Changing a minibinder against a Halobacterium HTH domain protein

The target is an HTH domain protein from Halobacterium, or possibly one domain of it: MNDTTDACTAPHDDCGIAGETLETVAFLARSEHRLGVLALLDGTARTRSDLEAHTDATRVTLSRVLNDLTERSLIEHDPSSNAYTLTQFGALVYRDFDRLLGTVAVGQALPSVINRLPVDWFDFDLQCLAGSEHVGTEQADPLAAARVVAGAVGAADSCRSLLGTFISLPMYTFGEAVRKGTAPSVTVIADAEVAATMTEDAALRERWEAIEAGTDRTTYYRIGERVPCSVDLIDGETVFLTVNRHQDAGFDVLRSTHPDVVAWAHATIESMQAGAVPLSQAARADD

The starting minibinder is: SNEEIIEEIEELIEILEDALEEFEEQEEYIEENGIEGPSEQFKNHKIQLERAIKYLKKRLEELQ

A model of the two together, with the target as the first chain:
Amino acid sequence: MNDTTDACTAPHDDCGIAGETLETVAFLARSEHRLGVLALLDGTARTRSDLEAHTDATRVTLSRVLNDLTERSLIEHDPSSNAYTLTQFGALVYRDFDRLLGTVAVGQALPSVINRLPVDWFDFDLQCLAGSEHVGTEQADPLAAARVVAGAVGAADSCRSLLGTFISLPMYTFGEAVRKGTAPSVTVIADAEVAATMTEDAALRERWEAIEAGTDRTTYYRIGERVPCSVDLIDGETVFLTVNRHQDAGFDVLRSTHPDVVAWAHATIESMQAGAVPLSQAARADD
Amino acid sequence: SNEEIIEEIEELIEILEDALEEFEEQEEYIEENGIEGPSEQFKNHKIQLERAIKYLKKRLEELQ
Repeated sequence: MNDTTDACTAPHDDCGIAGETLETVAFLARSEHRLGVLALLDGTARTRSDLEAHTDATRVTLSRVLNDLTERSLIEHDPSSNAYTLTQFGALVYRDFDRLLGTVAVGQALPSVINRLPVDWFDFDLQCLAGSEHVGTEQADPLAAARVVAGAVGAADSCRSLLGTFISLPMYTFGEAVRKGTAPSVTVIADAEVAATMTEDAALRERWEAIEAGTDRTTYYRIGERVPCSVDLIDGETVFLTVNRHQDAGFDVLRSTHPDVVAWAHATIESMQAGAVPLSQAARADD
Repeated sequence: SNEEIIEEIEELIEILEDALEEFEEQEEYIEENGIEGPSEQFKNHKIQLERAIKYLKKRLEELQ
């Protein structure tokens, strides 16, 4: 109604709330120093001197940042301790910003894989994969990804695997390691589709049966459900995730040592193994 | 040594070629008997065998 009020100086600002919300987000997004100060204060109080020691901002810039963040109620100053802390509002905003930045970082680091990751299956924040190494099936070296998995298994002391995407090469190279007496300890849990492939193909069946006969350190199991990707847990500390491309028999492998990814892999494999049956038992029942 | 690597590659190629031949015999049986088509992972196994054999033969030529 009245377009001349002090609260509404522009036509689109009459109710103001959406514009102010977007402006606050943009205010934080445009400055590494603003986000840097919030990060330094996450879970801790710091004096201006502490902040100066941990930032490359000038004293003038830091003073401006502190004043601007205080004016927006994202941080507060305690005169008795001469320290800054996050407000509850500032802590909530910063943690959501950090998660968003992490998601964007993973999408930029893994652009060919991000849309096929089974994110609802993970119990860890997606940003835990930002430091992952990626190798995929490529025209110039179609075995690169398979060799990464096979090499890691062959060099390990132990491996626990949950297979949702079947990769042919490791079974043959691992079978040769067993025949030569050099194989590590391996537990393999195949999902319903991988298990069907392994029991229905005569050459594959002969191969994994020979592996089990050739060593007491390798056991094949199956579960009755599908899993969205393969998980290889190497020496209890390195995780390989294998994601099917669903085209041209291609797949992508991610390698991670992130503690939350490793912990998730341990829990997931243990949970699935609780319901698993020996593959040899399942194969004979179907005969 | 290079000679040992070459022998390992040659042995693996033979194993994979035998596996591919058995797979193709099974495909022919399935087709001739009107059995429903294989799963995605079964078809992918064949493609992976073919790629591995081709790549290993290329690597063998480069070492010789």

Every structure here is computed, and every verdict on binding is a prediction drawn from a modeled interface, not a measurement.

1. What does Glu11Leu/Leu12Ile do to the binder's first helix? Glu11 sits near the like charge of the target's Glu176, while Leu12 grazes the target's Leu169, Tyr172 and Thr173. The variant is predicted to bind more weakly than the start, which remains the incumbent, the best design so far. The model cannot place it reliably, so removing a possible repulsion is evidently not enough in this pairing.

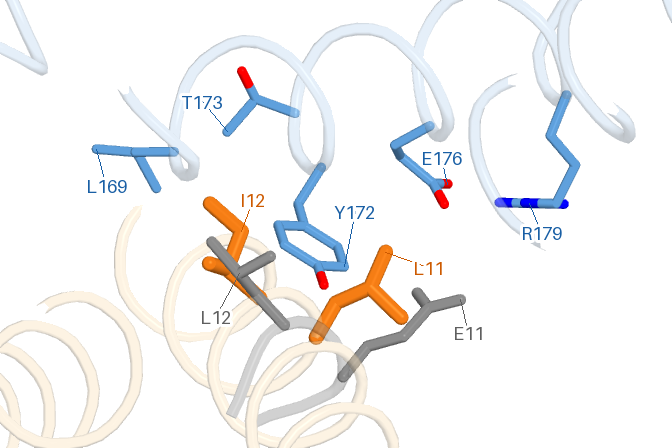
Glu11Leu/Leu12Ile beside the target's Leu169, Tyr172, Thr173, Glu176 and Arg179, with old side chains gray, new ones orange and target residues blue. Here and below, any dashes link polar atoms that lie close in one sampled model; the text counts only contacts that most of the models share.

2. How does Ile15Leu/Leu16Ala/Ala19Gly/Phe42Ile fare? The binder's Ile15, Leu16 and Ala19 rest against the target's Tyr172, with Ile15 also reaching Glu176, and Phe42 on the second helix meets the target's Asp201. By the model, this design is less likely to bind, and its position is uncertain. Trimming side chains around the tyrosine ring may cost nonpolar contact, and glycine tends to loosen a helix.

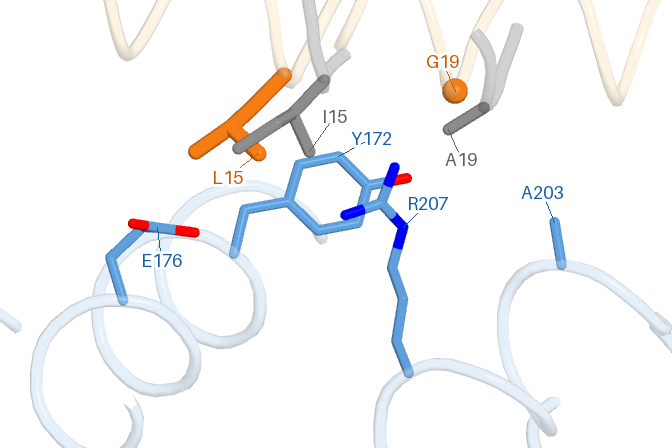
Ile15Leu and Ala19Gly near the target's Tyr172, Glu176, Ala203 and Arg207.

3. Can the second helix take Glu40Thr/Asn44Leu/Gln48Val/Ala52Asp? Glu40 hydrogen-bonds to the target's His246, Asn44 lies against its Ala249, and Ala52 against its Leu143. Gln48 hydrogen-bonds to the target's backbone at Phe166 and Ser168, and to the serine side chain. The changes are predicted to weaken binding greatly, and no dependable complex emerges. Valine cannot make the glutamine's bonds, and aspartate would put a charge against a leucine, so either could be responsible.

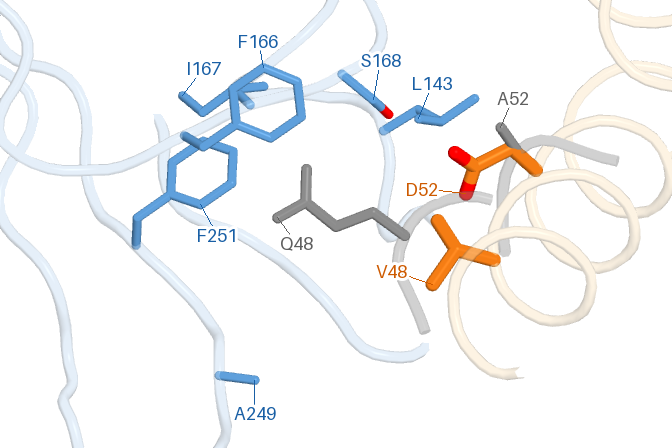
Gln48Val and Ala52Asp with the target's Leu143, Phe166, Ile167, Ser168 and Ala249.

4. What follows from Phe23Leu/Glu40Gln? The binder's Phe23 only brushes the target's Asp201, and Glu40 holds its hydrogen bond to the target's His246. Predicted binding is essentially unchanged, so the incumbent stays. Leu23 settles against the target's Ala203, Gln40 finds no lasting partner, and the binder's Gln41 trades its backbone bonds for contact with the target's Thr197. The His246 bond seems dispensable, unless gains elsewhere mask its loss.

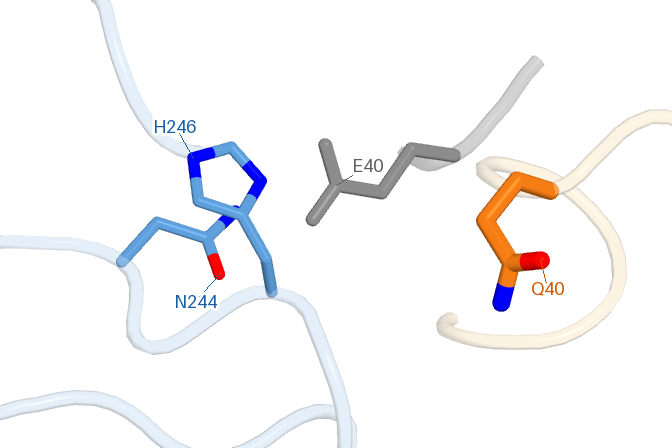
Glu40Gln near the target's Asn244 and His246.

5. Where does Glu8Ile/Leu49Phe lead? Glu8, early in the first helix, just reaches the target's Lys180, and Leu49 on the second lies against the target's Tyr172. In the model, this pair scores far below the incumbent and leaves the binding arrangement unresolved. Phenylalanine may be too bulky beside the tyrosine, and isoleucine offers the lysine no countercharge, but this step cannot separate the effects.

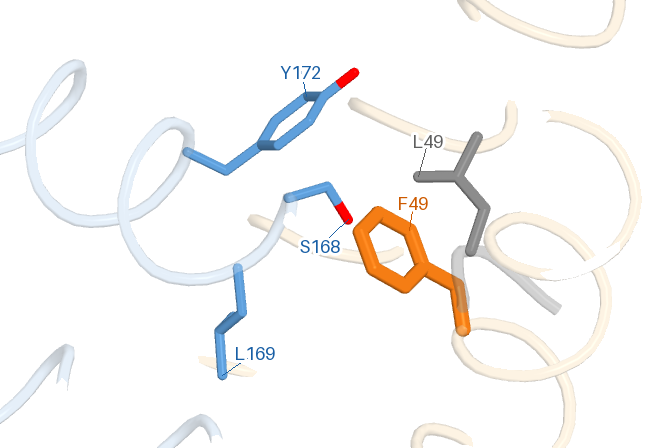
Leu49Phe beside the target's Ser168, Leu169 and Tyr172.

6. What about Phe42Gln/Ile47Lys? These second-helix positions touch target loops, Phe42 at Asp201 and Ile47 at Ala249. The design is predicted to bind more weakly, with no trustworthy placement. Both changes replace a nonpolar surface with a flexible polar side chain, which plausibly covers those loops less well.

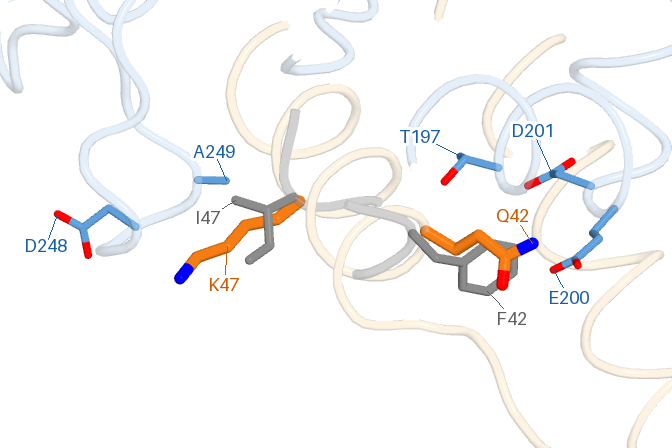
Phe42Gln/Ile47Lys with the target's Thr197, Glu200, Asp201, Asp248 and Ala249.

7. How does the model judge Glu8Pro/Leu12Ile/Glu40Ile/Gln41His? The binder's Glu8 and Leu12 lightly touch the target helix bearing Tyr172 and Lys180. Glu40 bonds to the target's His246, and Gln41 to its backbone at Gly164 and Phe166. The variant is much less likely to bind, by the model, which finds no convincing fit. Proline lacks the backbone hydrogen a helix uses, making it a suspect, though the other changes may contribute.

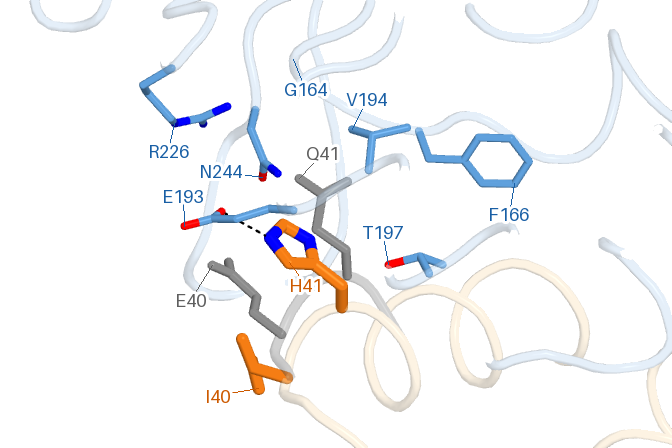
Gln41His and Glu40Ile near the target's Gly164, Phe166, Glu193, Thr197 and Asn244.

8. What comes of Glu8Asp/Ile15Ala/Asn44Asp/Ala52Ser? On the target, Glu8 skims Lys180, Ile15 leans on Tyr172 and Glu176, Asn44 meets Ala249, and Ala52 meets Leu143. Together the changes are predicted to weaken binding, and the incumbent stands. Serine's hydroxyl may suit the neighboring leucine poorly, but without a reliable structure no single change can be blamed.

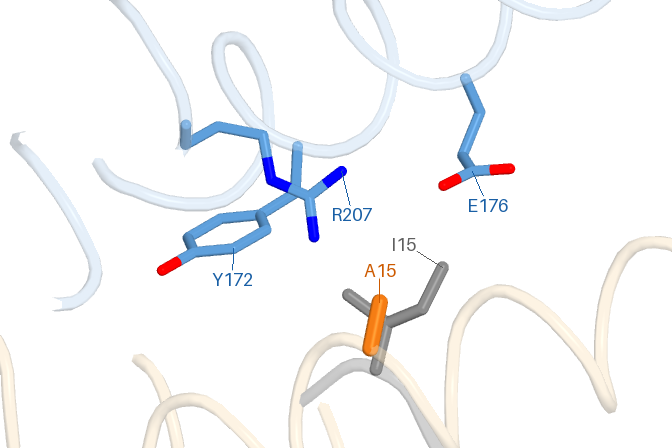
Ile15Ala beside the target's Tyr172, Glu176 and Arg207.

9. What is the effect of Leu16Ile/Glu40Ser/Asn44Tyr/Tyr55Trp? The binder's Leu16 contacts the target's Tyr172, Glu40 its His246, and Asn44 its Ala249, while Tyr55 lies across its Asp141, Pro142 and Leu143. The modeled interface scores below the incumbent's, and the docking is uncertain. The larger rings at 44 and 55 might crowd the target, or isoleucine's branching might fit poorly at 16.

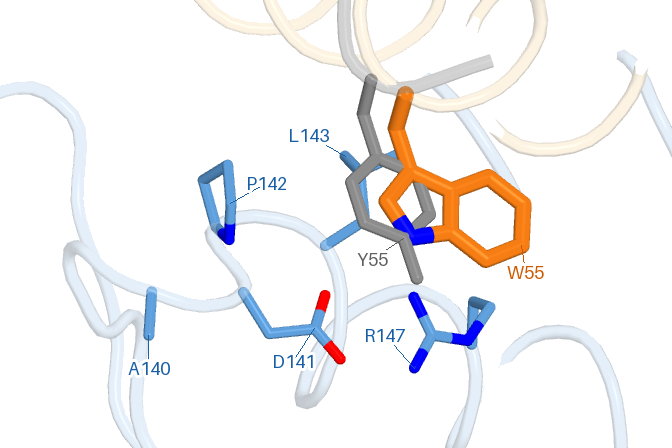
Tyr55Trp with the target's Ala140, Asp141, Pro142, Leu143 and Arg147.

10. What happens with Glu8Asp/Phe23His? Both first-helix residues make only glancing contact, Glu8 with the target's Lys180 and Phe23 with its Asp201. This design is predicted to bind much more tightly and becomes the incumbent, carrying both changes forward. Asp8 forms a salt bridge with Lys180, while His23 still only brushes Asp201. The binder's Leu12 now presses against the target's Tyr172, Glu22 against Ala202, and Gln41 against Thr197, though Gln41 and His45 give up some earlier contacts. The shorter acid may hold the lysine better, yet it did not rescue step 8, and histidine could share the credit.

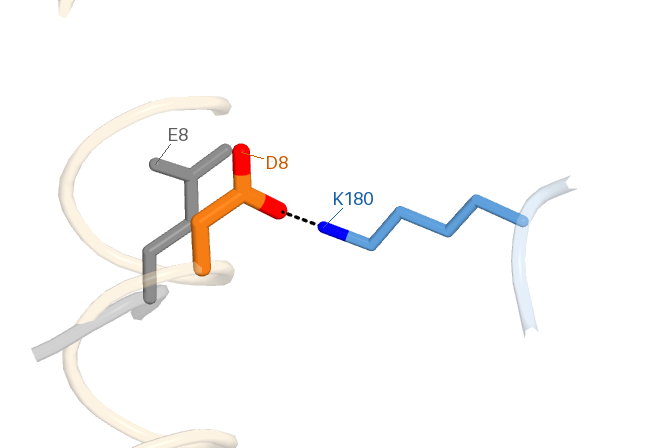
Glu8Asp beside the target's Lys180.

11. How does Ile15Leu/Glu22Arg/Glu40Ser/Phe42Tyr compare? The binder's Glu22 rests on the target's Ala202 and Ala203, near the like-charged Glu206. Ile15 touches the target's Tyr172 and Glu176, Glu40 its His246, and Phe42 its Asp201. By the model, the variant is less likely to bind than the incumbent. Arg22 does form a salt bridge with Glu206, and Tyr42 extends to the target's Glu200. However, Leu15 leaves Tyr172, Ser40 lets go of His246, and the binder's His45 loses its hydrogen bonds to Tyr172 and Asp201 while gaining one to the target's Ser168. The losses may outweigh the new charge pair.

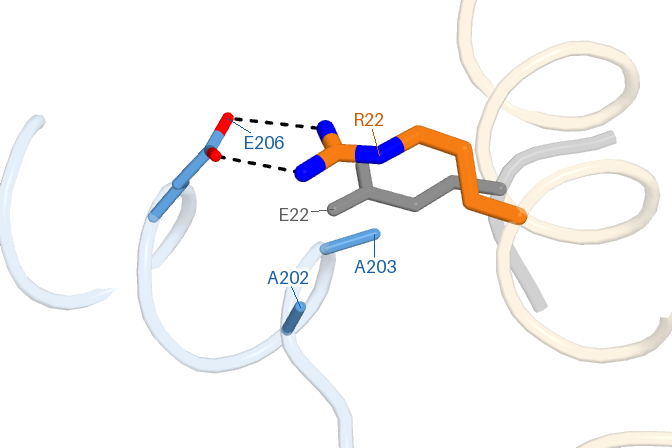
Glu22Arg with the target's Ala202, Ala203 and Glu206.

12. What does Glu11Gln/Ile15Lys/Gln41Lys/Arg51Pro bring? In the incumbent, Glu11 pairs with the target's Arg179 despite nearby Glu176, Ile15 lies on its Tyr172 and Glu176, and Gln41 bonds to its Glu193. Arg51 rests on the target's Pro142 and bonds to its backbone at Asp248 and Ala249. Binding is predicted to weaken sharply, and the model settles on no clear complex. Proline would erase those backbone bonds and probably distort the second helix, while glutamine forfeits the salt bridge.

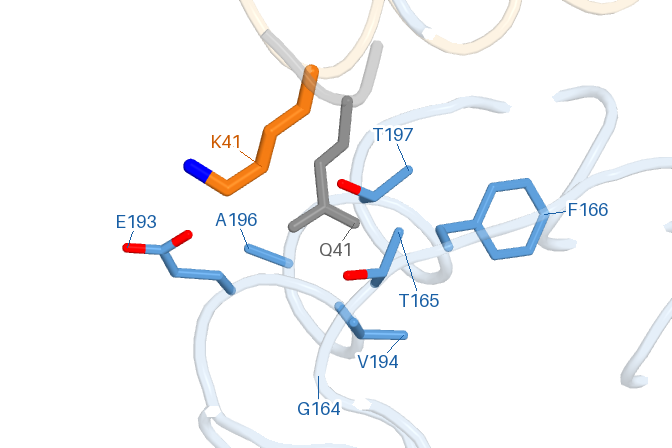
Gln41Lys near the target's Gly164, Phe166, Glu193 and Thr197.

13. Can the binder accommodate Glu40Ser/Gln41Asn/Gln48Gly/Arg51Gln? All are hydrogen-bonding positions on the second helix: Glu40 reaches the target's His246, Gln41 its Glu193, Gln48 its Phe166 and Ser168, and Arg51 its Asp248 and Ala249. The design scores far below the incumbent in the model and cannot be positioned with confidence. Every replacement is shorter, so the partners probably fall out of reach. As in step 3, losing Gln48 accompanies a large drop, though never as a lone change.

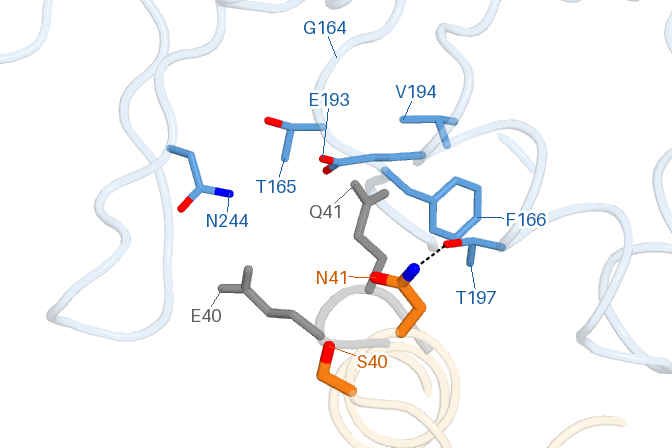
Gln41Asn and Glu40Ser near the target's Gly164, Phe166, Glu193, Thr197 and Asn244.

14. What does Ile30Arg/Asn33Lys do, late in the first helix? Neither original residue keeps in touch with the target. The variant is predicted to bind far more weakly. Arg30 just grazes the target's Glu200, and Lys33 remains free. Elsewhere, the binder's Leu12 leaves the target's Tyr172, and hydrogen bonds from Gln26 to the target's Ala202 and from His45 to its Asp201 vanish, while some starting contacts return. The changes may shift how the helices sit, but the contacts do not fully explain the drop.

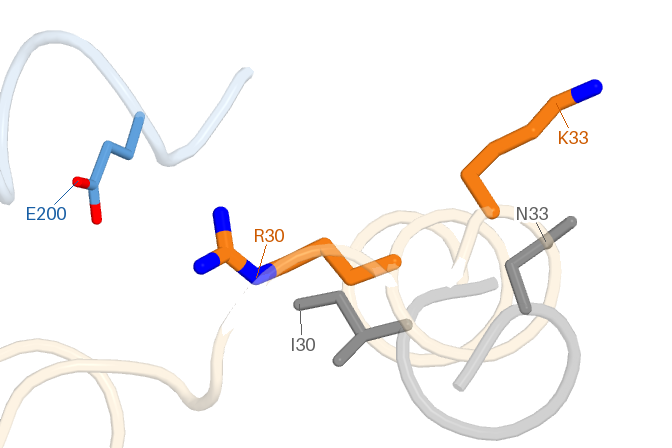
Ile30Arg/Asn33Lys with the target's Glu200.

15. How does Ile15Ala/Ser39Asn/Phe42Tyr/Asn44Asp turn out? Ser39, in the binder's connecting loop, skims the target's Thr197. Ile15 touches the target's Tyr172 and Glu176, Phe42 its Asp201, and Asn44 its Ala249. The set is predicted to strengthen binding, and all of it passes into the new incumbent. Asn39 hydrogen-bonds to Thr197, Tyr42 and Asp44 keep their predecessors' partners, and Ala15 makes only faint contact. The binder's Leu12, Gln26 and Gln48 gain packing against the target's Thr173, Ala202 and Ser168, respectively, while Gln41 loses its bond to the target's Glu193. Asparagine's longer reach may help, but no change is isolated. The other substitutions all appeared in losing designs, so context evidently matters.

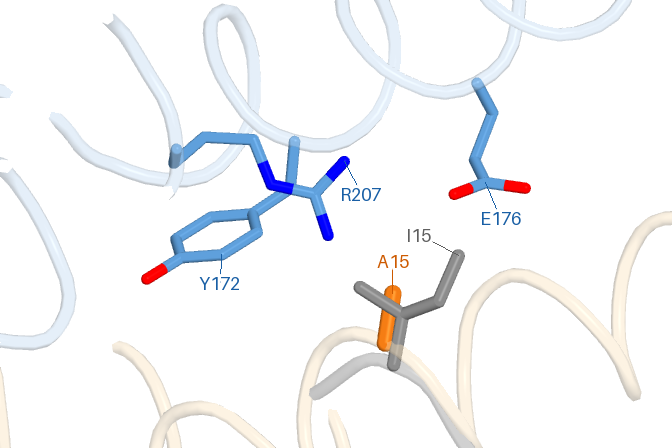
Ile15Ala near the target's Tyr172, Glu176 and Arg207.

16. What results from Asp8Ser/Ala52Met? The binder's Asp8 forms the salt bridge with the target's Lys180, and Ala52 sits against its Leu143. This design is far less likely to bind, by the model, and is set aside. Ser8 keeps only a hydrogen bond to the lysine. Met52 spreads across the target's Leu143, Ser168, Leu169 and Tyr172, while the binder's Leu12 loses the target's Thr173. The missing charge, crowding by methionine, or both may be responsible; more contact need not mean a better fit.

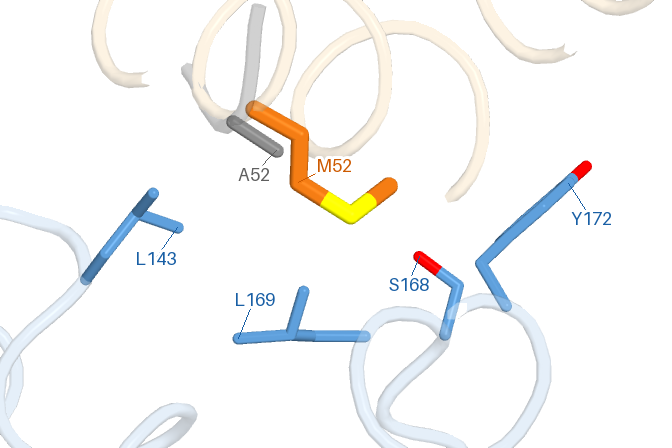
Ala52Met with the target's Leu143, Ser168, Leu169 and Tyr172.

The best design is the one from step 15, which carries Glu8Asp/Ile15Ala/Phe23His/Ser39Asn/Phe42Tyr/Asn44Asp and is predicted to bind much more tightly than the start: SNEEIIEDIEELIEALEDALEEHEEQEEYIEENGIEGPNEQYKDHKIQLERAIKYLKKRLEELQ

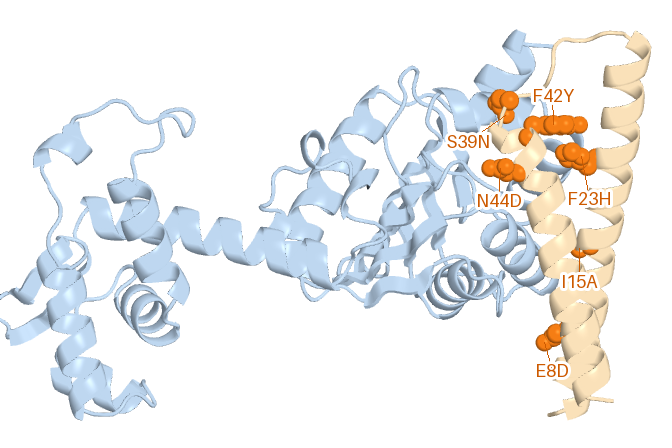
The whole final complex, with the target pale blue, the binder pale orange and side chains that differ from the start as orange spheres.

The predictions favor a binder that surrounds the target's Tyr172 with modest nonpolar side chains, here Leu12, Leu16, Ala19 and Leu49, while His45 hydrogen-bonds to that tyrosine and the target's Asp201. They favor acids at binder positions 8 and 11, facing the target's Arg179 and Lys180. Long polar side chains, Gln41, Gln48 and Arg51, reach the target's backbone around Gly164 to Ser168 and Asp248 to Ala249, and Asn39 bonds to its Thr197. An aromatic ring at 42 covers the target's Asp201, and Ala52 and Tyr55 meet its Leu143. Position 15 can be small, and the bond from Glu40 appears optional.

The predictions disfavor proline or glycine within the helices, loss of Gln48, larger residues at 49 or 52, polar ones at 52, and paired positive charges at 30 and 33. Each was tried alongside other changes, so these are tendencies rather than isolated effects.